The target was UPF0301 protein DD670_09900, from Planctomycetota.

Target sequence: MFALSANNDRRPGCSLVPRRNPLFPRRVHGMKSLQGQLLVATPRLPDENFFHTVVLMVEHNQDGALGVVLNRIADQSVGQLWAEVSNAPCTSEQKINLGGPVSGPLLAVHTNSQLSEIEIVAGVYLAARKEHLDELVQQNAHRYRVFLGHSGWGSGQLENELEQGAWLVTPATKEYIFHAGEEDLWEKATKYIGDSILLESLHIKRMPEDPSVN

Starting nanobody (VHH) sequence: QVQLVESGGGLVQAGGSLRLSCAVSGRTSGVKGVGWFRQAPGKEREFVATINWSGGTTLYADSVKGRFTISRDTAKNMVFLQMNSLKIEDTALYYCAVPEGWSPATSPFAVLYDYWGQGTQVTVSS

Co-folded model of the target and the binder:
Amino acid sequence: MFALSANNDRRPGCSLVPRRNPLFPRRVHGMKSLQGQLLVATPRLPDENFFHTVVLMVEHNQDGALGVVLNRIADQSVGQLWAEVSNAPCTSEQKINLGGPVSGPLLAVHTNSQLSEIEIVAGVYLAARKEHLDELVQQNAHRYRVFLGHSGWGSGQLENELEQGAWLVTPATKEYIFHAGEEDLWEKATKYIGDSILLESLHIKRMPEDPSVN
Amino acid sequence: QVQLVESGGGLVQAGGSLRLSCAVSGRTSGVKGVGWFRQAPGKEREFVATINWSGGTTLYADSVKGRFTISRDTAKNMVFLQMNSLKIEDTALYYCAVPEGWSPATSPFAVLYDYWGQGTQVTVSS
Repeated sequence: MFALSANNDRRPGCSLVPRRNPLFPRRVHGMKSLQGQLLVATPRLPDENFFHTVVLMVEHNQDGALGVVLNRIADQSVGQLWAEVSNAPCTSEQKINLGGPVSGPLLAVHTNSQLSEIEIVAGVYLAARKEHLDELVQQNAHRYRVFLGHSGWGSGQLENELEQGAWLVTPATKEYIFHAGEEDLWEKATKYIGDSILLESLHIKRMPEDPSVN
Repeated sequence: QVQLVESGGGLVQAGGSLRLSCAVSGRTSGVKGVGWFRQAPGKEREFVATINWSGGTTLYADSVKGRFTISRDTAKNMVFLQMNSLKIEDTALYYCAVPEGWSPATSPFAVLYDYWGQGTQVTVSS
């Protein structure tokens, strides 16, 4: 199943996602990498765990995919969790993000190049090592988000879901990634993609400023 | 903590075989899986195979399926990678790795592994 490293394929037959996302051309390659893209759930996605989710793709290759859900928040704060799992002091009131149903290390998405384990997009990094997470939560110079759990796809699984129209795809930006406090990220991303498709089909140039920057 | 020592690397002609070993020691009671990864010069580290410690279920990269076999000996805390029908593109430094804590027992993604060995070199010549 989607992101559960799942046992079964329950994808519906209707597709709203074009074979090529018109906003960024597919690379000519045996396998297209979606690292650094957002996956935006469509109504065709049957898995309730991902209803109206926006997923940041951290890695994508022939062996599978790894992502984190950006728009699901737990009640527990980073400071509350750190008191349970680390000796490092942390009093942050920032909420823990629910990155997906697959158990794993705590992950952080952040802007400190010195603590990068994967560069997801320019200036945005993943950290999973305890030492890096401890350092991140003790500072305010760099933005970070902490995720509990992640989203995983087995080999070929994400590609099949894309063919079935389960996901819209758009490049991730810092604004979308660090969209703290805005409850409607899914609606914003869906509108942005829909507007871009409409402008392209009507041969209208996109305005100089990205509508999502406002 | 957990320590990992790889062995069994070497020089082999294309079409040949090697068997790599990974000795897992230290605080081993929490070990729930072992993965093999490899890194060729100038390339990113890539997944090879992983095995669940308790159930013995396996996952293989497509590039090695049918040629490589991962196995474990839980009594000796050993994991093995039998590599058959070796190709020049299999040349790399091979690492074993162990996840800790909440990480999945098996995963193709290196970022989810907490402990790593120093690696053993495999060189395949034509």

All structures and binding effects here were computed rather than measured, and they may be mistaken.

The first trial changed the binder's proline 104 to asparagine and phenylalanine 109 to tyrosine (numbering is sequential along each chain). The predicted effect was to reduce binding greatly. Both positions lay in CDR3, where Pro104 had rested against target Ser103 and His150, and Phe109 against target Glu59, Gly64, Ala65 and Leu66. The variant could not be placed reliably on the target, and neither mutation could be blamed alone. The starting design remained the incumbent, the best so far and the basis of the next trial.

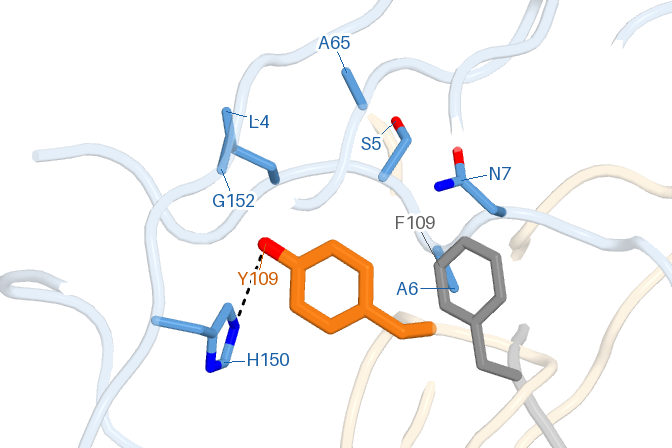
Phenylalanine 109 to tyrosine, with the old side chain gray, the new one orange, and target residues including Ala65, His150 and Gly152 blue. Here and below, any dashes link polar atoms that lie close in one sampled model; some don't hold up in repeat predictions, and the text doesn't count them.

With phenylalanine 109 changed to glycine in trial 2, the binder was predicted to underperform the incumbent. Glycine removed the ring that had lain against target Glu59, Gly64, Ala65 and Leu66, and no dependable binding mode emerged. Lost packing and a more flexible loop were both plausible causes.

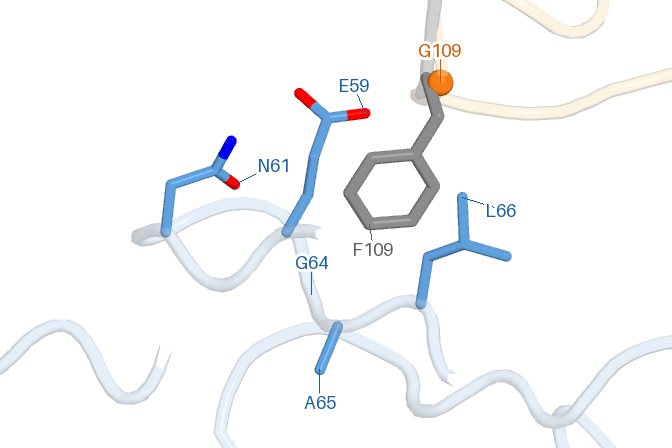
Phenylalanine 109 to glycine, overlaid on the earlier pose, with target Glu59, Asn61, Gly64, Ala65 and Leu66.

Following lysine 32 to glutamine and tryptophan 102 to valine in trial 3, predicted binding was enhanced. Binder position 32, in CDR1, had no stable target contact before or after. In CDR3, Trp102 had packed against target Val85, Gly104 and Leu106 and shared a backbone hydrogen bond with that glycine, whereas Val102 only grazed target Ser103 in a shifted pose. These contacts did not explain the gain, and the credit could not be divided. Both mutations were carried forward.

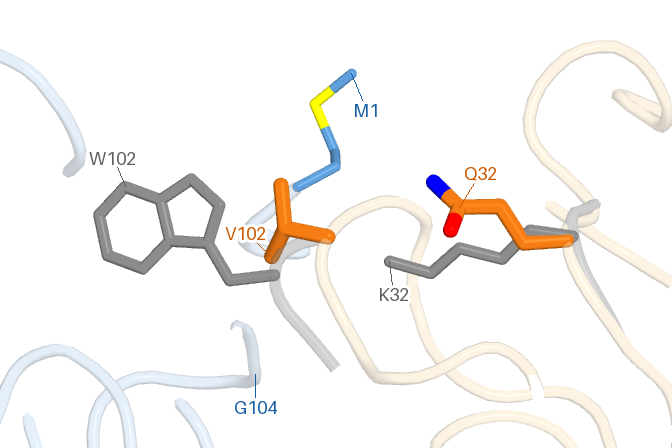
Tryptophan 102 to valine and lysine 32 to glutamine, with the old binder overlaid on the new pose and target Met1 and Gly104 drawn.

Trial 4, phenylalanine 109 to arginine, was computed to be highly unfavorable for binding. The ring's contacts with target Glu59, Gly64, Ala65 and Leu66 gave way to an uncertain placement. Arginine might have seemed a natural partner for that glutamate, but a flexible, charged chain was probably a poor substitute for a flat nonpolar surface.

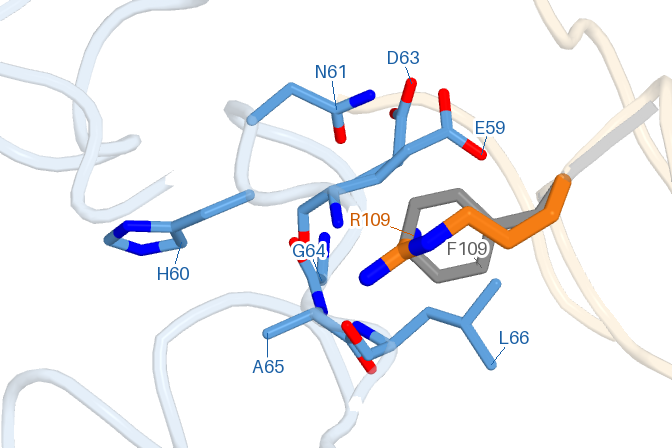
Phenylalanine 109 to arginine, overlaid on the earlier pose, with target residues including Glu59, Asp63 and Leu66.

In trial 5, tyrosine 113 to asparagine within CDR3 strongly disfavored modelled binding. The binder's Tyr113 had made no consistent contact with the target, yet without it no convincing complex formed. The contacts offered no explanation, although an aromatic residue near the base of CDR3 can support the loop from within the nanobody.

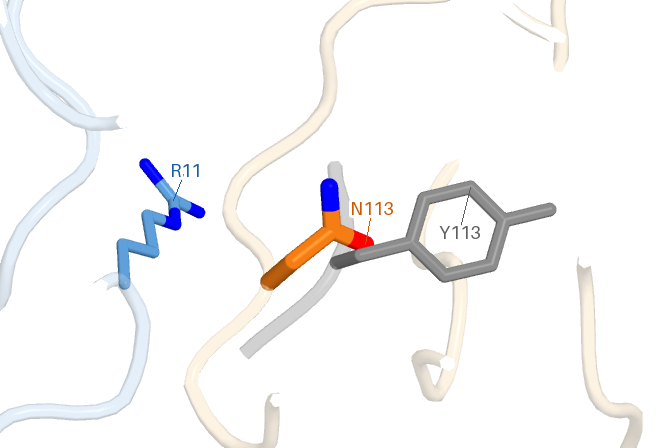
Tyrosine 113 to asparagine, overlaid on the earlier pose, with target Arg11.

What valine 102 to tyrosine did to predicted binding in trial 6 was essentially nothing. Where Val102 had brushed target Ser103, Tyr102 formed a backbone hydrogen bond with target Gly104, a kind of bond that does not use the side chain. The pose moved, and the binder's Pro104 settled against target Ser103. The added contacts brought no clear advantage, so the incumbent kept valine.

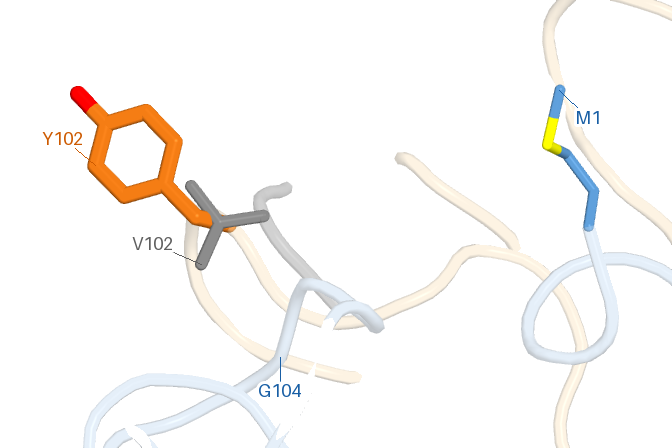
Valine 102 to tyrosine, with target Met1 and Gly104.

With phenylalanine 109 changed to leucine in trial 7, the binder was expected to fall far short of the incumbent. Leucine preserved nonpolar character but gave no trustworthy pose. The target patch of Glu59, Gly64, Ala65 and Leu66 seemed to need more than hydrophobicity, perhaps the reach and flat face of a ring, which can lie close against the backbone at a glycine.

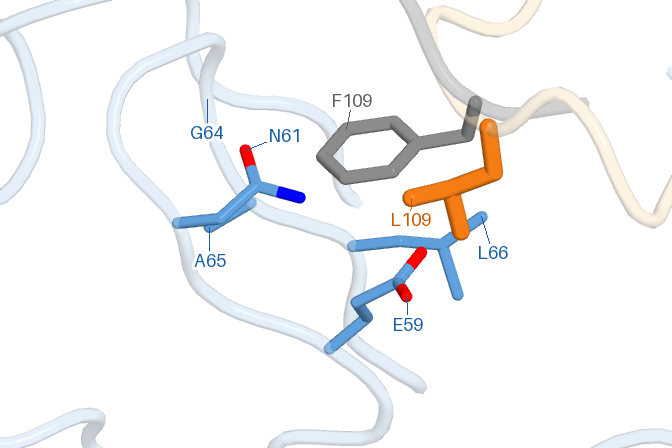
Phenylalanine 109 to leucine, with target Glu59, Asn61, Gly64, Ala65 and Leu66.

Following tyrosine 113 to glutamine in trial 8, computed binding was sharply reduced. This CDR3 position had no lasting target contact to lose, but the binder's placement again became unreliable. A longer amide failed as asparagine had, which suggested that the tyrosine's bulk or ring mattered indirectly.

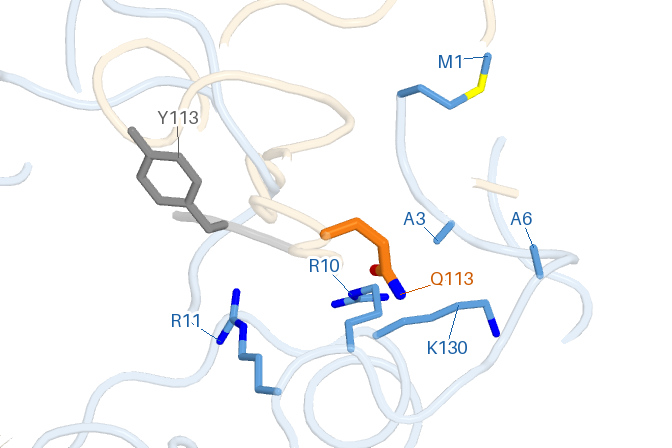
Tyrosine 113 to glutamine, overlaid on the earlier pose, with target residues including Arg10, Arg11 and Lys130.

For trial 9, phenylalanine 109 to asparagine, the predicted effect was very unfavorable. A short polar group replaced the ring that had covered target Glu59, Gly64, Ala65 and Leu66, and the complex was left poorly defined. An amide offers little packing surface and is costly to bury without hydrogen bond partners, which fitted the idea that this patch preferred a broad nonpolar ring.

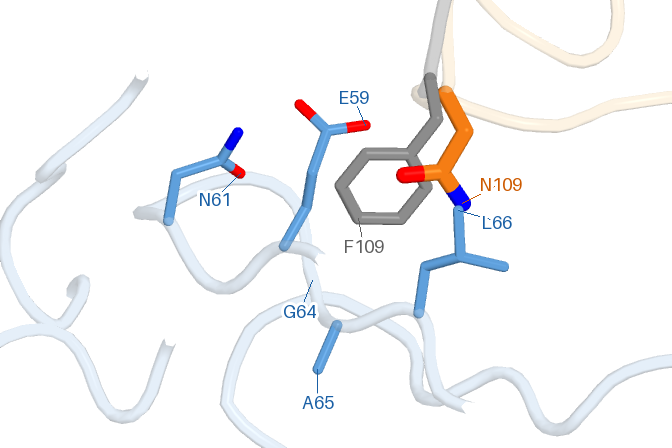
Phenylalanine 109 to asparagine, overlaid on the earlier pose, with target Glu59, Asn61, Gly64, Ala65 and Leu66.

In trial 10, aspartate 114 to glutamate within CDR3 favored predicted binding. The mutation kept the negative charge and lengthened the side chain by one methylene group. The pose shifted, but neither residue held a steady contact with the target, so the contacts left the gain unexplained. Glu114 joined Gln32 and Val102 in the incumbent.

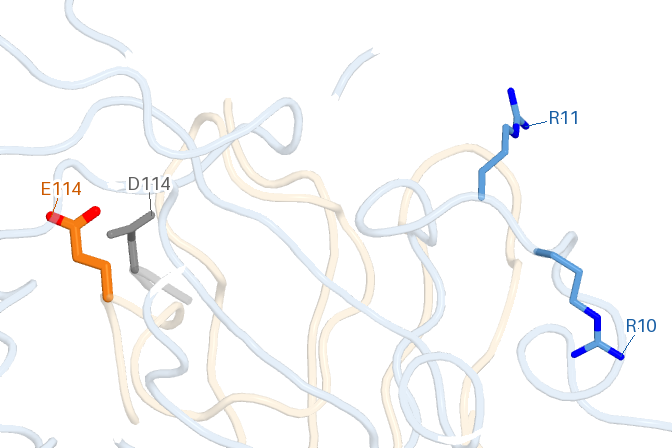
Aspartate 114 to glutamate, with target Arg10 and Arg11.

What leucine 112 to alanine did in trial 11 was to weaken modelled binding greatly. In the incumbent, this CDR3 leucine lay against target Pro105 and His150, whose rings offer good surfaces for a branched nonpolar side chain. The variant found no secure position on the target, probably because a methyl group could not supply the same nonpolar bulk.

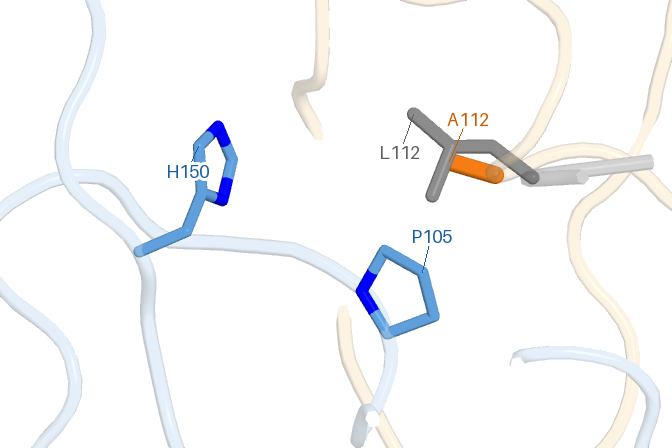
Leucine 112 to alanine, with target Pro105 and His150.

With leucine 112 changed to asparagine in trial 12, the binder was predicted to trail the incumbent by a wide margin. Asparagine roughly resembles leucine in shape, yet no credible arrangement replaced the packing against target Pro105 and His150. Taken with the alanine result, this suggested that the site needed both size and hydrophobicity.

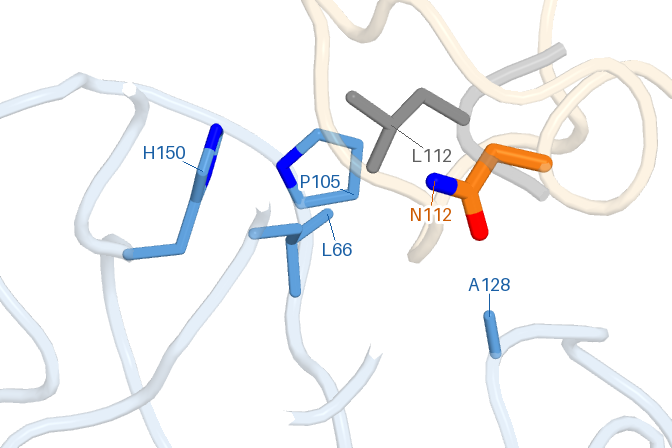
Leucine 112 to asparagine, with target Leu66, Pro105, Ala128 and His150.

Following leucine 59 to tyrosine and serine 103 to valine in trial 13, predicted binding was reduced. Binder position 59, in CDR2, had no regular target contact in either form. In CDR3, the binder's Ser103 had lightly touched the target's Ser103, Gly104 and Pro105, and valine kept only the touch on the serine. The pose shifted and brought binder Leu112 against target Leu66. The loss could not be assigned to either mutation, and both were dropped.

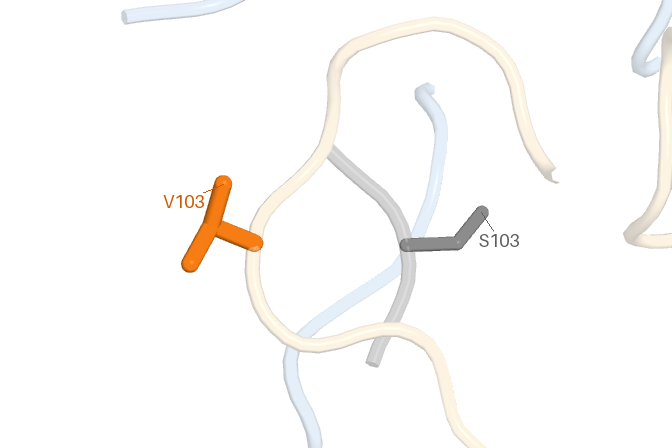
Serine 103 to valine, with the old binder overlaid on the new pose and no target residue near enough to draw.

Trial 14 combined phenylalanine 109 to methionine with valine 111 to tyrosine, and its computed effect was strongly unfavorable. In CDR3, Val111 had nestled against target Ile118 and Leu126, a natural match of aliphatic groups, while Phe109 had covered the target patch around Ala65 and Leu66. The variant had no well-defined pose. Tyrosine may have crowded its site, but every replacement of Phe109 alone had already hurt, so the trial said little about position 111.

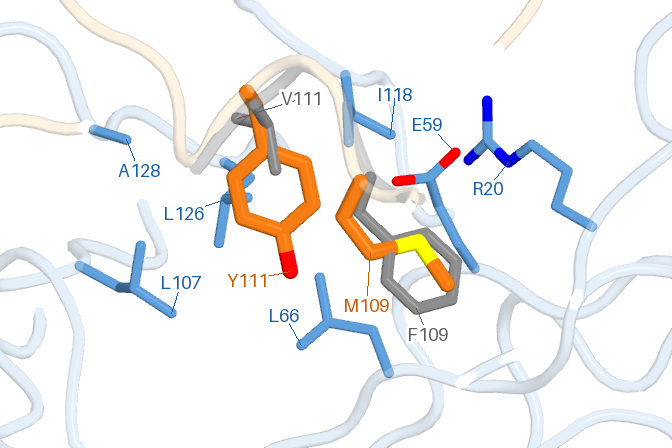
Valine 111 to tyrosine and phenylalanine 109 to methionine, overlaid on the earlier pose, with target residues including Glu59, Leu66, Ile118 and Leu126.

In trial 15, threonine 57 to phenylalanine within CDR2 heavily disfavored predicted binding. The binder's Thr57 had no persistent target contact, and the variant could not be positioned with confidence. A bulky ring might have disturbed neighboring loops, but the contacts did not reveal a cause.

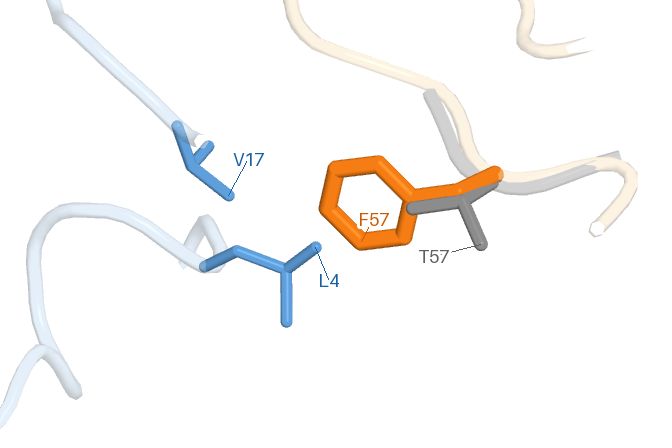
Threonine 57 to phenylalanine, overlaid on the earlier pose, with target Leu4 and Val17.

Trial 16 changed glutamate 100 to arginine and valine 102 to tryptophan, which together did essentially nothing to predicted binding. In CDR3, Glu100 had leaned on target Pro105. Arg100 kept that contact, reached target Ala128 and Arg129, and formed a salt bridge with target Glu117. Val102 by then rested on target Gly104, and Trp102 added a backbone hydrogen bond to that packing. The pose shifted, and binder Pro104 met target His150. The cost of stripping water from charged groups may have offset the richer contacts, and neither mutation was kept.

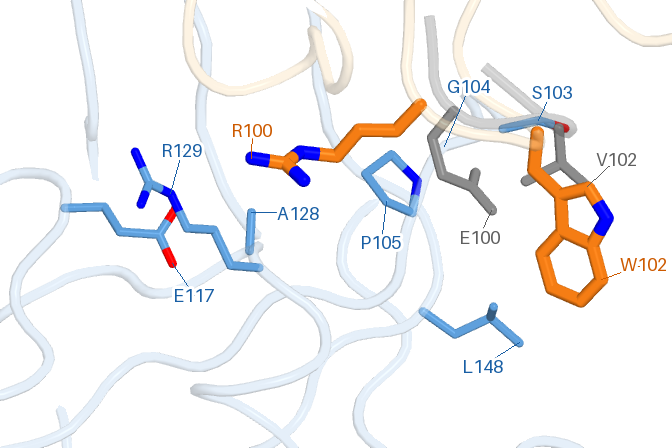
Glutamate 100 to arginine and valine 102 to tryptophan, with target residues including Gly104, Pro105, Glu117, Ala128 and Arg129.

With serine 103 changed to asparagine in trial 17, the binder was predicted to outbind the incumbent. The binder's serine had skimmed target Ser103, Gly104 and Pro105, while asparagine skimmed only the first. As the pose shifted, however, binder Ala105 gained a backbone hydrogen bond with target Ser103, and binder Leu112 reached target Leu66. The benefit was therefore probably indirect. The Leu66 contact had also appeared in trial 13, so it did not guarantee a gain. Asn103 was kept.

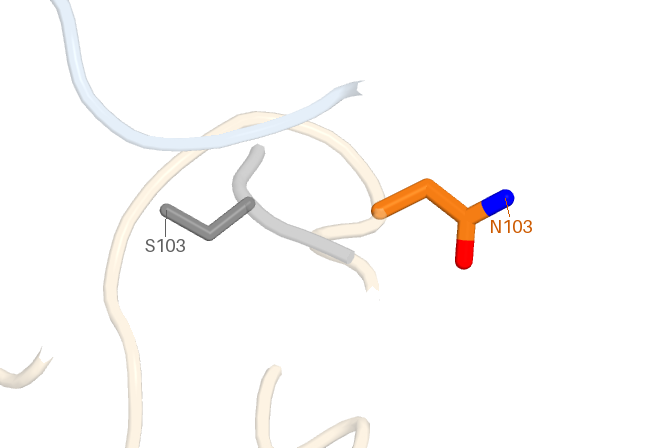
Serine 103 to asparagine, with the old binder overlaid on the new pose and no target residue near enough to draw.

The best design overall carried lysine 32 to glutamine, tryptophan 102 to valine, serine 103 to asparagine and aspartate 114 to glutamate. It was predicted to bind far better than the starting design, with moderate confidence in its modelled interface.

Final sequence: QVQLVESGGGLVQAGGSLRLSCAVSGRTSGVQGVGWFRQAPGKEREFVATINWSGGTTLYADSVKGRFTISRDTAKNMVFLQMNSLKIEDTALYYCAVPEGVNPATSPFAVLYEYWGQGTQVTVSS

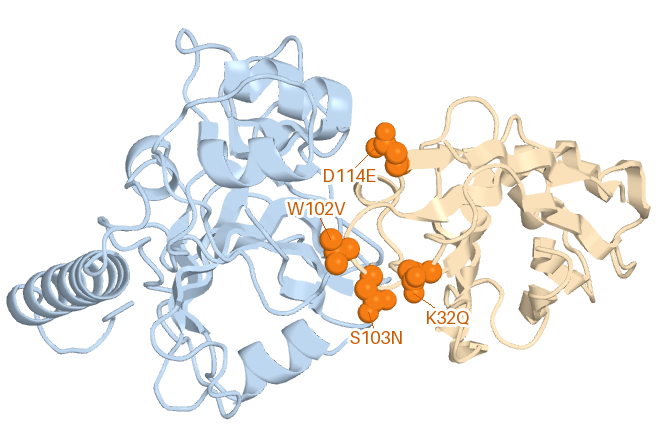
The whole final complex, with the target pale blue, the binder pale orange, and side chains that differ from the start as orange spheres.

The predictions favored a binder that met this target mainly through a nonpolar stretch of CDR3. Position 109 called for phenylalanine against target Glu59, Gly64, Ala65 and Leu66, and position 112 for a sizeable hydrophobic side chain, here leucine, against target Leu66, Pro105 and His150. Binder Val111 met target Ile118 and Leu126, binder Pro108 and framework Phe47 lay against target Asp63, and the backbone of binder Ala105 bonded to target Ser103, although none of these binder positions was tested alone.

The predicted gains came from outside that core. In the binder, asparagine was favored at 103, Gln32 and Val102 were favored as a pair, and position 102 also tolerated an aromatic ring. Glutamate was preferred to aspartate at 114, even though it ended up near the like charge of target Glu131.

The predictions argued against replacing the binder's Phe109, making Leu112 small or polar, exchanging Tyr113 for an amide, or putting phenylalanine at 57. Those last two positions showed that a residue without steady target contacts was not necessarily free to change, just as an added salt bridge or hydrogen bond did not ensure better predicted binding.